The starting design was an 87-residue minibinder with three helices, directed at an HMA domain-containing protein from Flavobacteriales. It had no well-defined position on the target. All structures and binding effects described here are model predictions, and experiments might show something different.

Target sequence: MKNLKNIGLALLMTLSLASCKQENKEVAVEETKKEAVSEADLAKMQTASFTIDGMTCAMGCAKTIENKLAGQEGVGQAVVDFDTKIATVKFDAEKQSLESLTKTIEGVAGGDSYKVTESKKM

Starting binder sequence: SYFIRRRVRKITKELKRIRKEVKELGSLSKKEKREYRRKLRPIERTLYALFYENEKNYQQNEEDDKLGDSMARAFIRVHKLMALLKN

Structure prediction before any mutation:
Amino acid sequence: MKNLKNIGLALLMTLSLASCKQENKEVAVEETKKEAVSEADLAKMQTASFTIDGMTCAMGCAKTIENKLAGQEGVGQAVVDFDTKIATVKFDAEKQSLESLTKTIEGVAGGDSYKVTESKKM
Amino acid sequence: SYFIRRRVRKITKELKRIRKEVKELGSLSKKEKREYRRKLRPIERTLYALFYENEKNYQQNEEDDKLGDSMARAFIRVHKLMALLKN
Repeated sequence: MKNLKNIGLALLMTLSLASCKQENKEVAVEETKKEAVSEADLAKMQTASFTIDGMTCAMGCAKTIENKLAGQEGVGQAVVDFDTKIATVKFDAEKQSLESLTKTIEGVAGGDSYKVTESKKM
Repeated sequence: SYFIRRRVRKITKELKRIRKEVKELGSLSKKEKREYRRKLRPIERTLYALFYENEKNYQQNEEDDKLGDSMARAFIRVHKLMALLKN
């Protein structure tokens, strides 16, 4: 039973909604969303591209969209290229779709700034 | 952080005030456009500085996401004004 303390702490942290913040299942476990997605998980993910209208600045606008996408459940990678105005997203199709990712992009900065004009699976 | 959020709020209020002034003036001369652009440049620089500072500690939580949204909104406001005030 000497592992009971570690198991108990880890279980508490994994029960937190939205974020697991626990190391070895304790305070750091709820950071699963922030941890790197495994190569095996990435290999199973779908890739889609989204053309975004309304993106006026490279650092503040493109990076904010990128961060918002990367924080979604089931998104393993998100890259927004300001020069092409294209977001490229790797995602778990059981948790996200082109429609849900589009809504995430269009909701950034209050929801009246960005519009996805084209989306496609790659 | 708290200081970045407070400064972004102050910048947003100033941008809204400038937009209101520009709207109330209607048609602006080239000189007036230049003067407003001079007011906006330091605001834009400050937003970039705050953005870089915030990115050092960005951790994908709800508070950071909300601050990111506010900063993106402020960037959009300043850039729309600057585009409107182009020659």

## Variant 1

I76→V removed one methylene group from a helix 3 residue whose contacts were unknown in the unplaced starting design. The modelled interface improved, and this variant became the template, the design on which further substitutions were made. The binder now had a defined position, with V76 against target S113 and Y114. The shorter side chain probably fitted a space too tight for isoleucine.

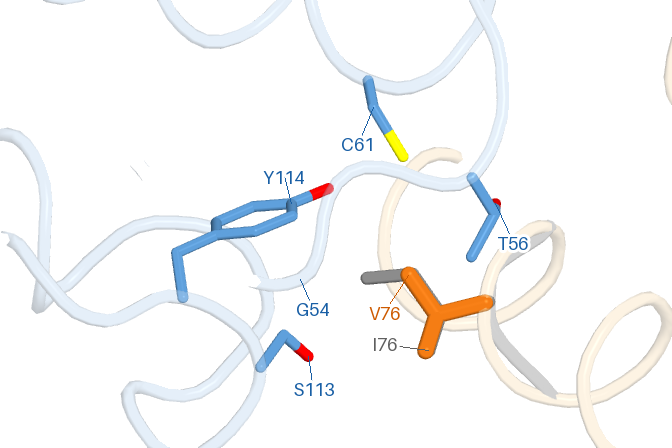
I76→V near target S113 and Y114, with the old side chain gray, the new one orange and target residues blue. The close-ups each come from a single predicted structure, whose polar contacts are dashed; the description keeps to bonds found in a majority of the models.

## Variant 2

F51→S + Y52→L + E55→Q + A72→E altered helices 2 and 3. F51 had rested on target M59, G60 and K63, Y52 on target M59, and A72 on target T64. E55 had touched target K63 and hydrogen-bonded to target N67.

Predicted affinity fell sharply, and the template was kept. The binder could no longer be placed reliably, perhaps because two aromatic contacts were removed while a charge was forced against target T64.

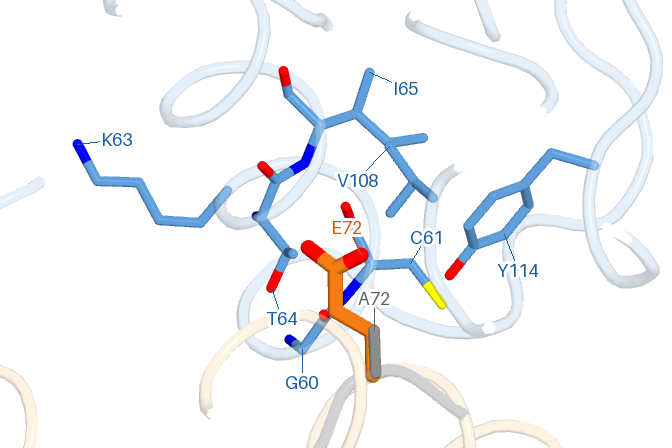
A72→E with target G60, C61, T64 and V108.

## Variant 3

E55→D, on its own, shortened the helix 2 acid that reached target K63 and N67. Predicted affinity was essentially unchanged, and the substitution was not adopted. D55 only grazed target K63 and lacked the hydrogen bond, suggesting that this bond contributed little.

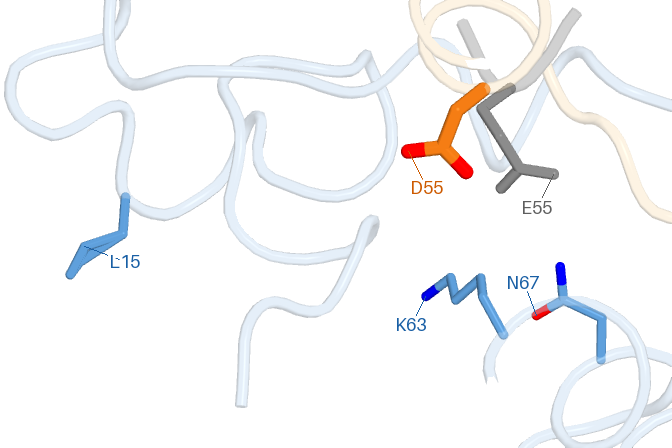
E55→D beside target K63 and N67.

## Variant 4

L25→K + F51→K + E55→D + R73→Y spanned all three helices. L25 had no lasting target contact, while F51 and E55 met the target around M59, K63 and N67. R73 lay on target A109 and G110 and formed a salt bridge with target D112.

This variant was expected to be a stronger binder and became the template. K51 lay against target M59 and Y73 against target A109, while K25 and D55 made no persistent contacts. The salt bridge was gone, and binder D69 no longer packed against target A109. These contacts did not explain the gain, though they suggested that the salt bridge was dispensable.

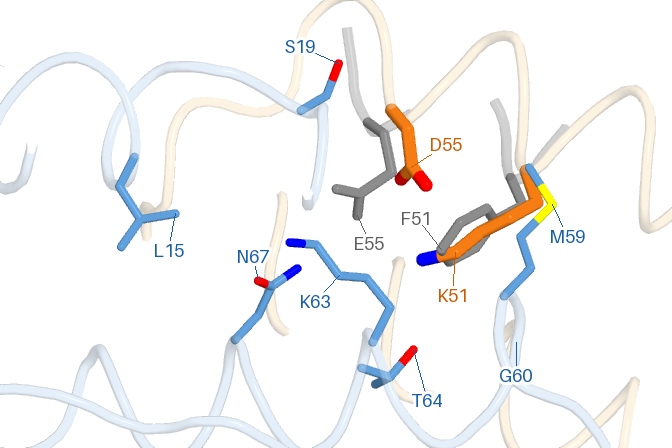
F51→K + E55→D with target M59, G60, K63 and N67.

## Variant 5

Y48→F + D69→N removed a hydroxyl from helix 2 and a charge from helix 3. Y48 had leaned on target M59, and D69 had touched target V108 and hydrogen-bonded to the backbone of target A109.

The modelled interface deteriorated badly, leaving no defined binding position, and the template stood. Asparagine generally accepts backbone hydrogen bonds less strongly than aspartate, which may have mattered, but Y48→F could also have been responsible.

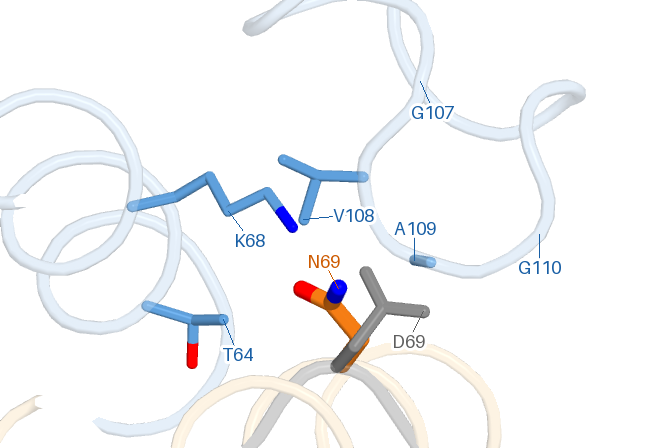
D69→N near target V108, A109 and G110.

## Variant 6

G68→Y + H79→Y put two tyrosines into helix 3. G68 had just brushed target T64, while H79 had sat against target T56 and C57 and hydrogen-bonded to the threonine.

The pair was expected to hurt binding greatly and was discarded. No reliable placement remained. A ring replacing glycine may have crowded the interface, and tyrosine at 79 probably could not reproduce the histidine's hydrogen-bond geometry.

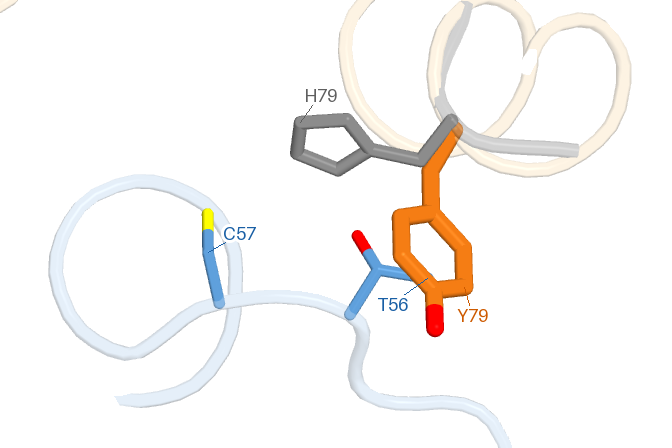
H79→Y beside target T56 and C57.

## Variant 7

V22→I enlarged a helix 1 residue that had no lasting contact with the target. The modelled interface was about as good as before, and the template kept valine. I22 also stayed clear of the target, which probably explained the lack of effect.

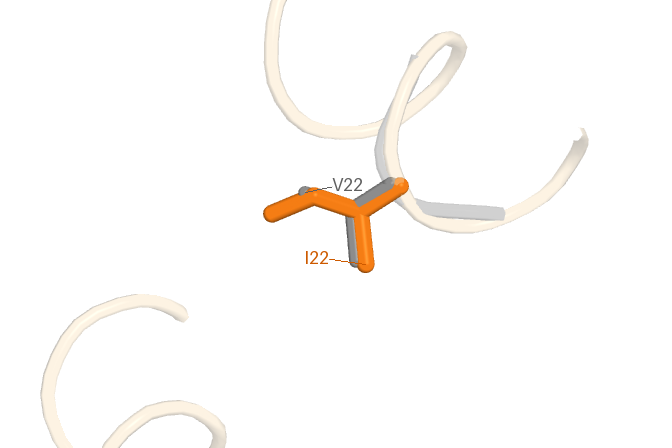
V22→I, with no target residue close enough to be drawn.

## Variant 8

K51→E + Y52→I + Q60→R + Y73→L changed four contacting residues. K51 and Y52 had touched target M59, and Y73 target A109. Q60, in the loop after helix 2, had hydrogen-bonded to the backbone of target N67.

This was expected to be a far weaker binder and was dropped. Its position on the target became uncertain, plausibly through the loss of two aromatic surfaces, the charge reversal at 51, or both.

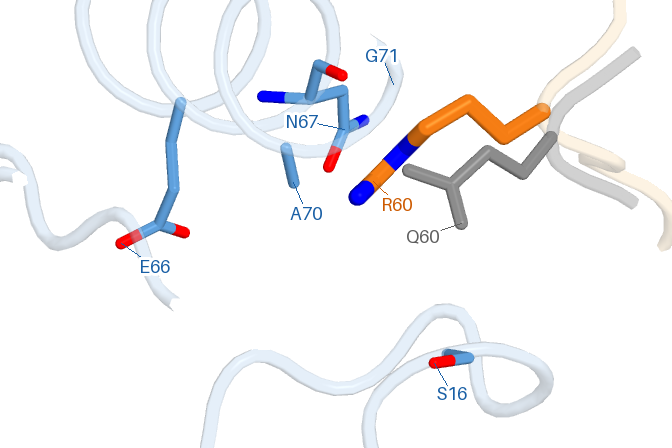
Q60→R near target E66, N67, A70 and G71.

## Variant 9

A72→V added two methyl groups where helix 3 rested on target T64. Predicted affinity dropped steeply, so alanine stayed. This single substitution was enough to leave the binder without a dependable pose. The helix probably approached the target too closely here for a branched side chain, and valine's lower helix preference may have added to the cost.

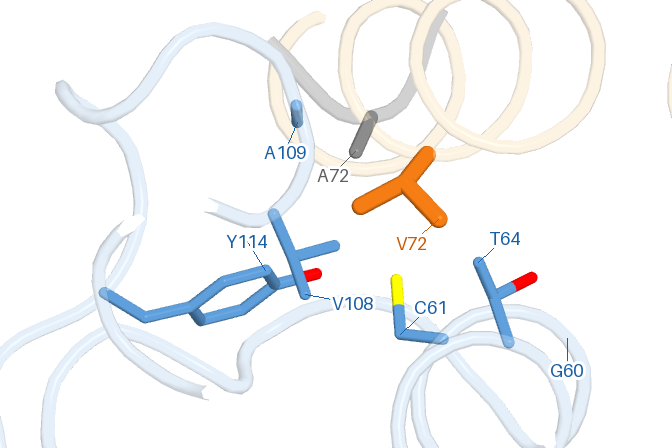
A72→V among target G60, C61, T64 and V108.

## Variant 10

Q60→N + V76→F shortened the loop residue bonded to the backbone of target N67 and enlarged the one lying on target S113 and Y114. The modelled interface deteriorated severely, and neither substitution was kept. The binder had no clear placement. Crowding by F76 would agree with the earlier preference for valine over isoleucine, although Q60→N was not tested separately.

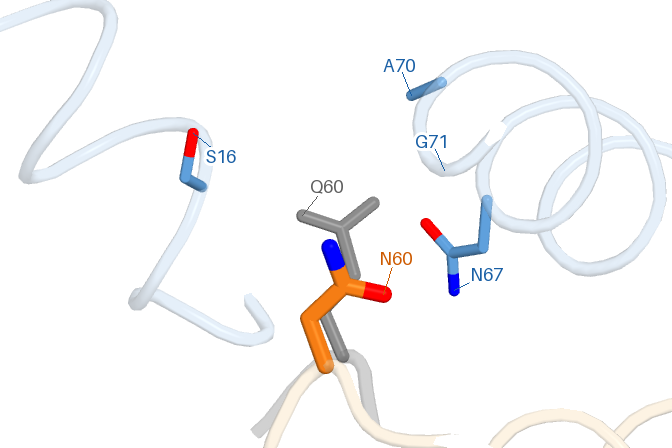
Q60→N near target N67, A70 and G71.

## Variant 11

K39→I + N54→F made two helix 2 positions hydrophobic, neither of which had held a contact with the target. Predicted affinity rose substantially, and this variant became the template.

Neither new side chain made a lasting target contact. Elsewhere, binder K51 gained a hydrogen bond to the backbone of target M59, and binder Q60 lost its bond to target N67. The effect was probably indirect, perhaps through better packing within the binder that adjusted how helix 2 sat. It could not be assigned to either substitution alone.

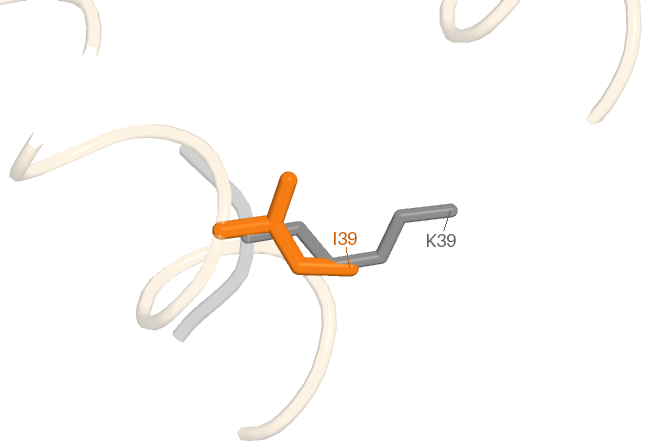
K39→I, with no target residue within drawing range.

## Variant 12

Q60→L + Y73→W replaced a loop residue that now only skimmed target N67, A70 and G71, along with the tyrosine on target A109. Together they were expected to hurt binding considerably, and the template was retained. No trustworthy pose emerged. Tryptophan may have been too bulky for the target loop around A109, though the leucine could not be ruled out.

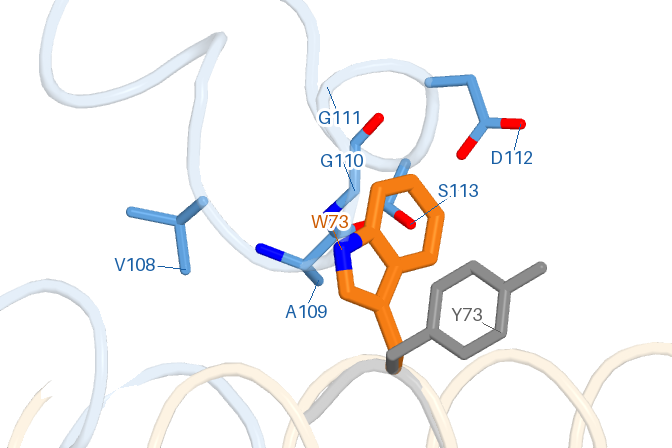
Y73→W beside target A109, G110 and D112.

## Variant 13

D69→Y + A72→L enlarged neighbors on one face of helix 3. D69 had contacted target V108 and the backbone of target A109, and A72 had touched target T64.

Predicted affinity fell a long way, and the variant was set aside. The defined binding position disappeared, consistent with crowding at 72 and loss of the carboxylate at 69.

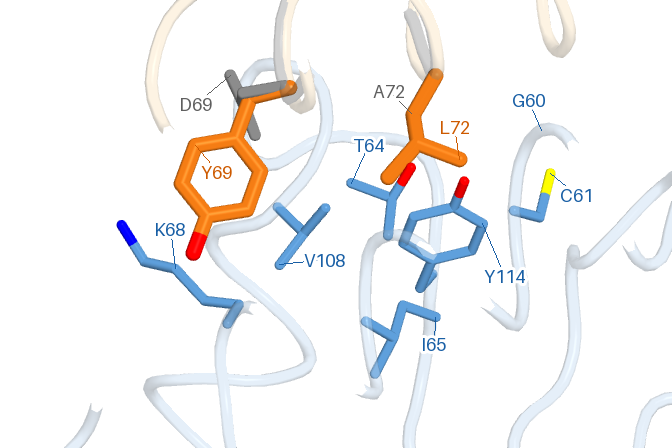
A72→L + D69→Y with target T64, K68 and V108.

## Variant 14

D55→E + D69→N restored the original glutamate where D55 lightly touched target M59 and K63, and neutralized the aspartate bonded to the backbone of target A109.

A much weaker binder was expected, so the template remained. The pose was again unresolved. Since the two acids at 55 had earlier performed alike, D69→N, shared with variant 5, was the likelier cause.

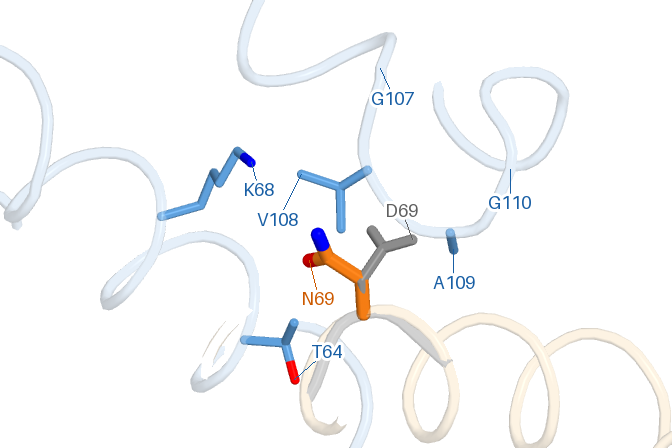
D69→N with target G107, V108 and A109.

## Variant 15

Y58→H + Q60→G + A72→M + Y73→F altered the binder's loop and helix 3. Y58 had rested on target N67, with Q60 marginally in contact nearby. A72 had met target T64, and Y73 target A109.

The modelled interface deteriorated markedly, with no settled placement, and nothing was carried forward. Methionine probably overfilled position 72, while glycine may have loosened the loop.

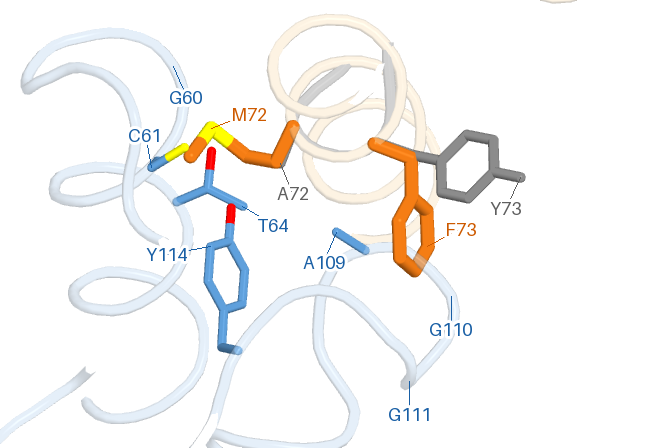
A72→M + Y73→F near target T64, A109 and G110.

## Variant 16

Y58→W + Q59→E + A72→S + F75→S involved the same two regions. Y58 had touched target N67, A72 target T64, and F75 target C57 and G60, whereas Q59 had no regular partner on the target.

The set was expected to hurt binding heavily and was not retained. The binder lacked a reliable position, perhaps because the two serines replaced nonpolar packing, particularly that of the large F75 ring.

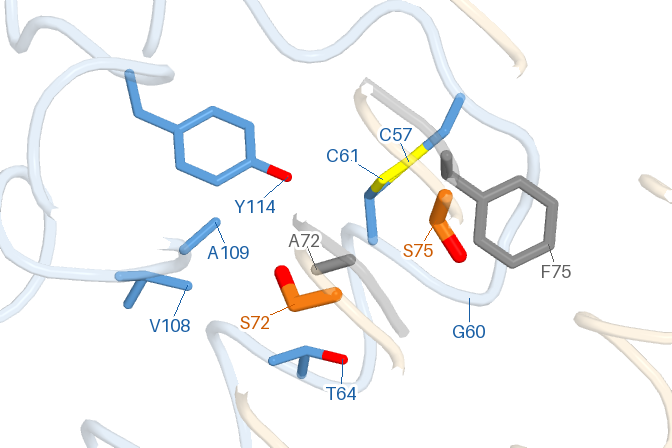
A72→S + F75→S with target C57, G60 and T64.

## Variant 17

K51→R + Q59→E + Y73→W + K80→I touched both contacting helices and the loop between them. K51 had packed against target M59 and bonded to its backbone, and Y73 had covered target A109. K80 had grazed target D112, and Q59 had no stable contact.

Predicted affinity fell greatly, leaving the template in place. The binder's position was undefined, as in variant 12, which also carried W73. Arginine may also have disturbed the hydrogen bond at 51.

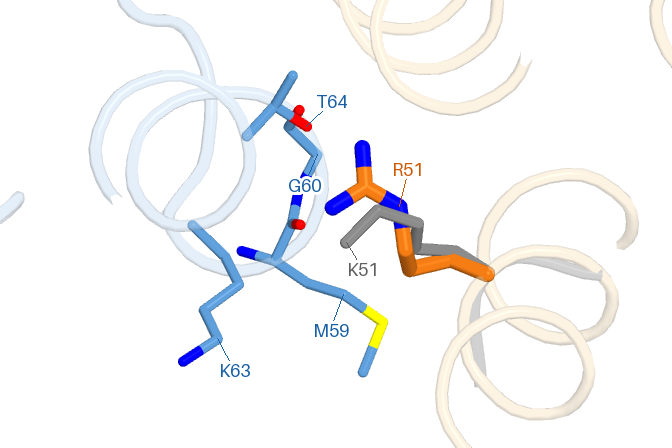
K51→R near target M59, G60 and K63.

## The resulting design and what the target favors

Variant 11 was the best overall, with a confidently modelled interface and far higher predicted affinity than the start. It carried L25→K + K39→I + F51→K + N54→F + E55→D + R73→Y + I76→V.

Final binder sequence: SYFIRRRVRKITKELKRIRKEVKEKGSLSKKEKREYRRILRPIERTLYALKYEFDKNYQQNEEDDKLGDSMAYAFVRVHKLMALLKN

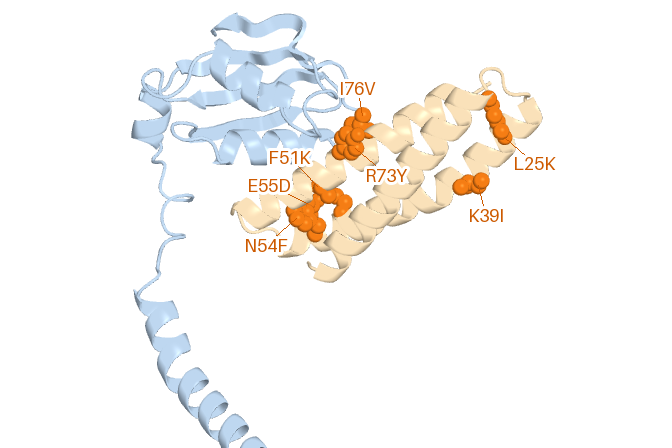
The final complex, with the target pale blue, the binder pale orange and side chains that differ from the start as orange spheres.

The predictions favored small nonpolar side chains where helix 3 met the target closely: A72 on target T64, and V76 on target S113 and Y114. These were the best-supported preferences, each resting on a single substitution.

Evidence for the rest came from combined changes. Binder Y48, K51 and Y52 gathered around target M59, with aromatic rings for packing and lysine for a backbone hydrogen bond. Y58 covered target N67, Y73 target A109, and F75 target C57 and G60. Two polar anchors appeared worth keeping: D69 to the backbone of target A109, and H79 to target T56. Outside the interface, the predictions also favored the hydrophobic pair I39 and F54, while conservative changes at 22 and 55 mattered little.

They argued against added bulk at 72 or 76 and, less certainly, against tryptophan at 73, removing the charge at 69, or stripping away the aromatic contacts.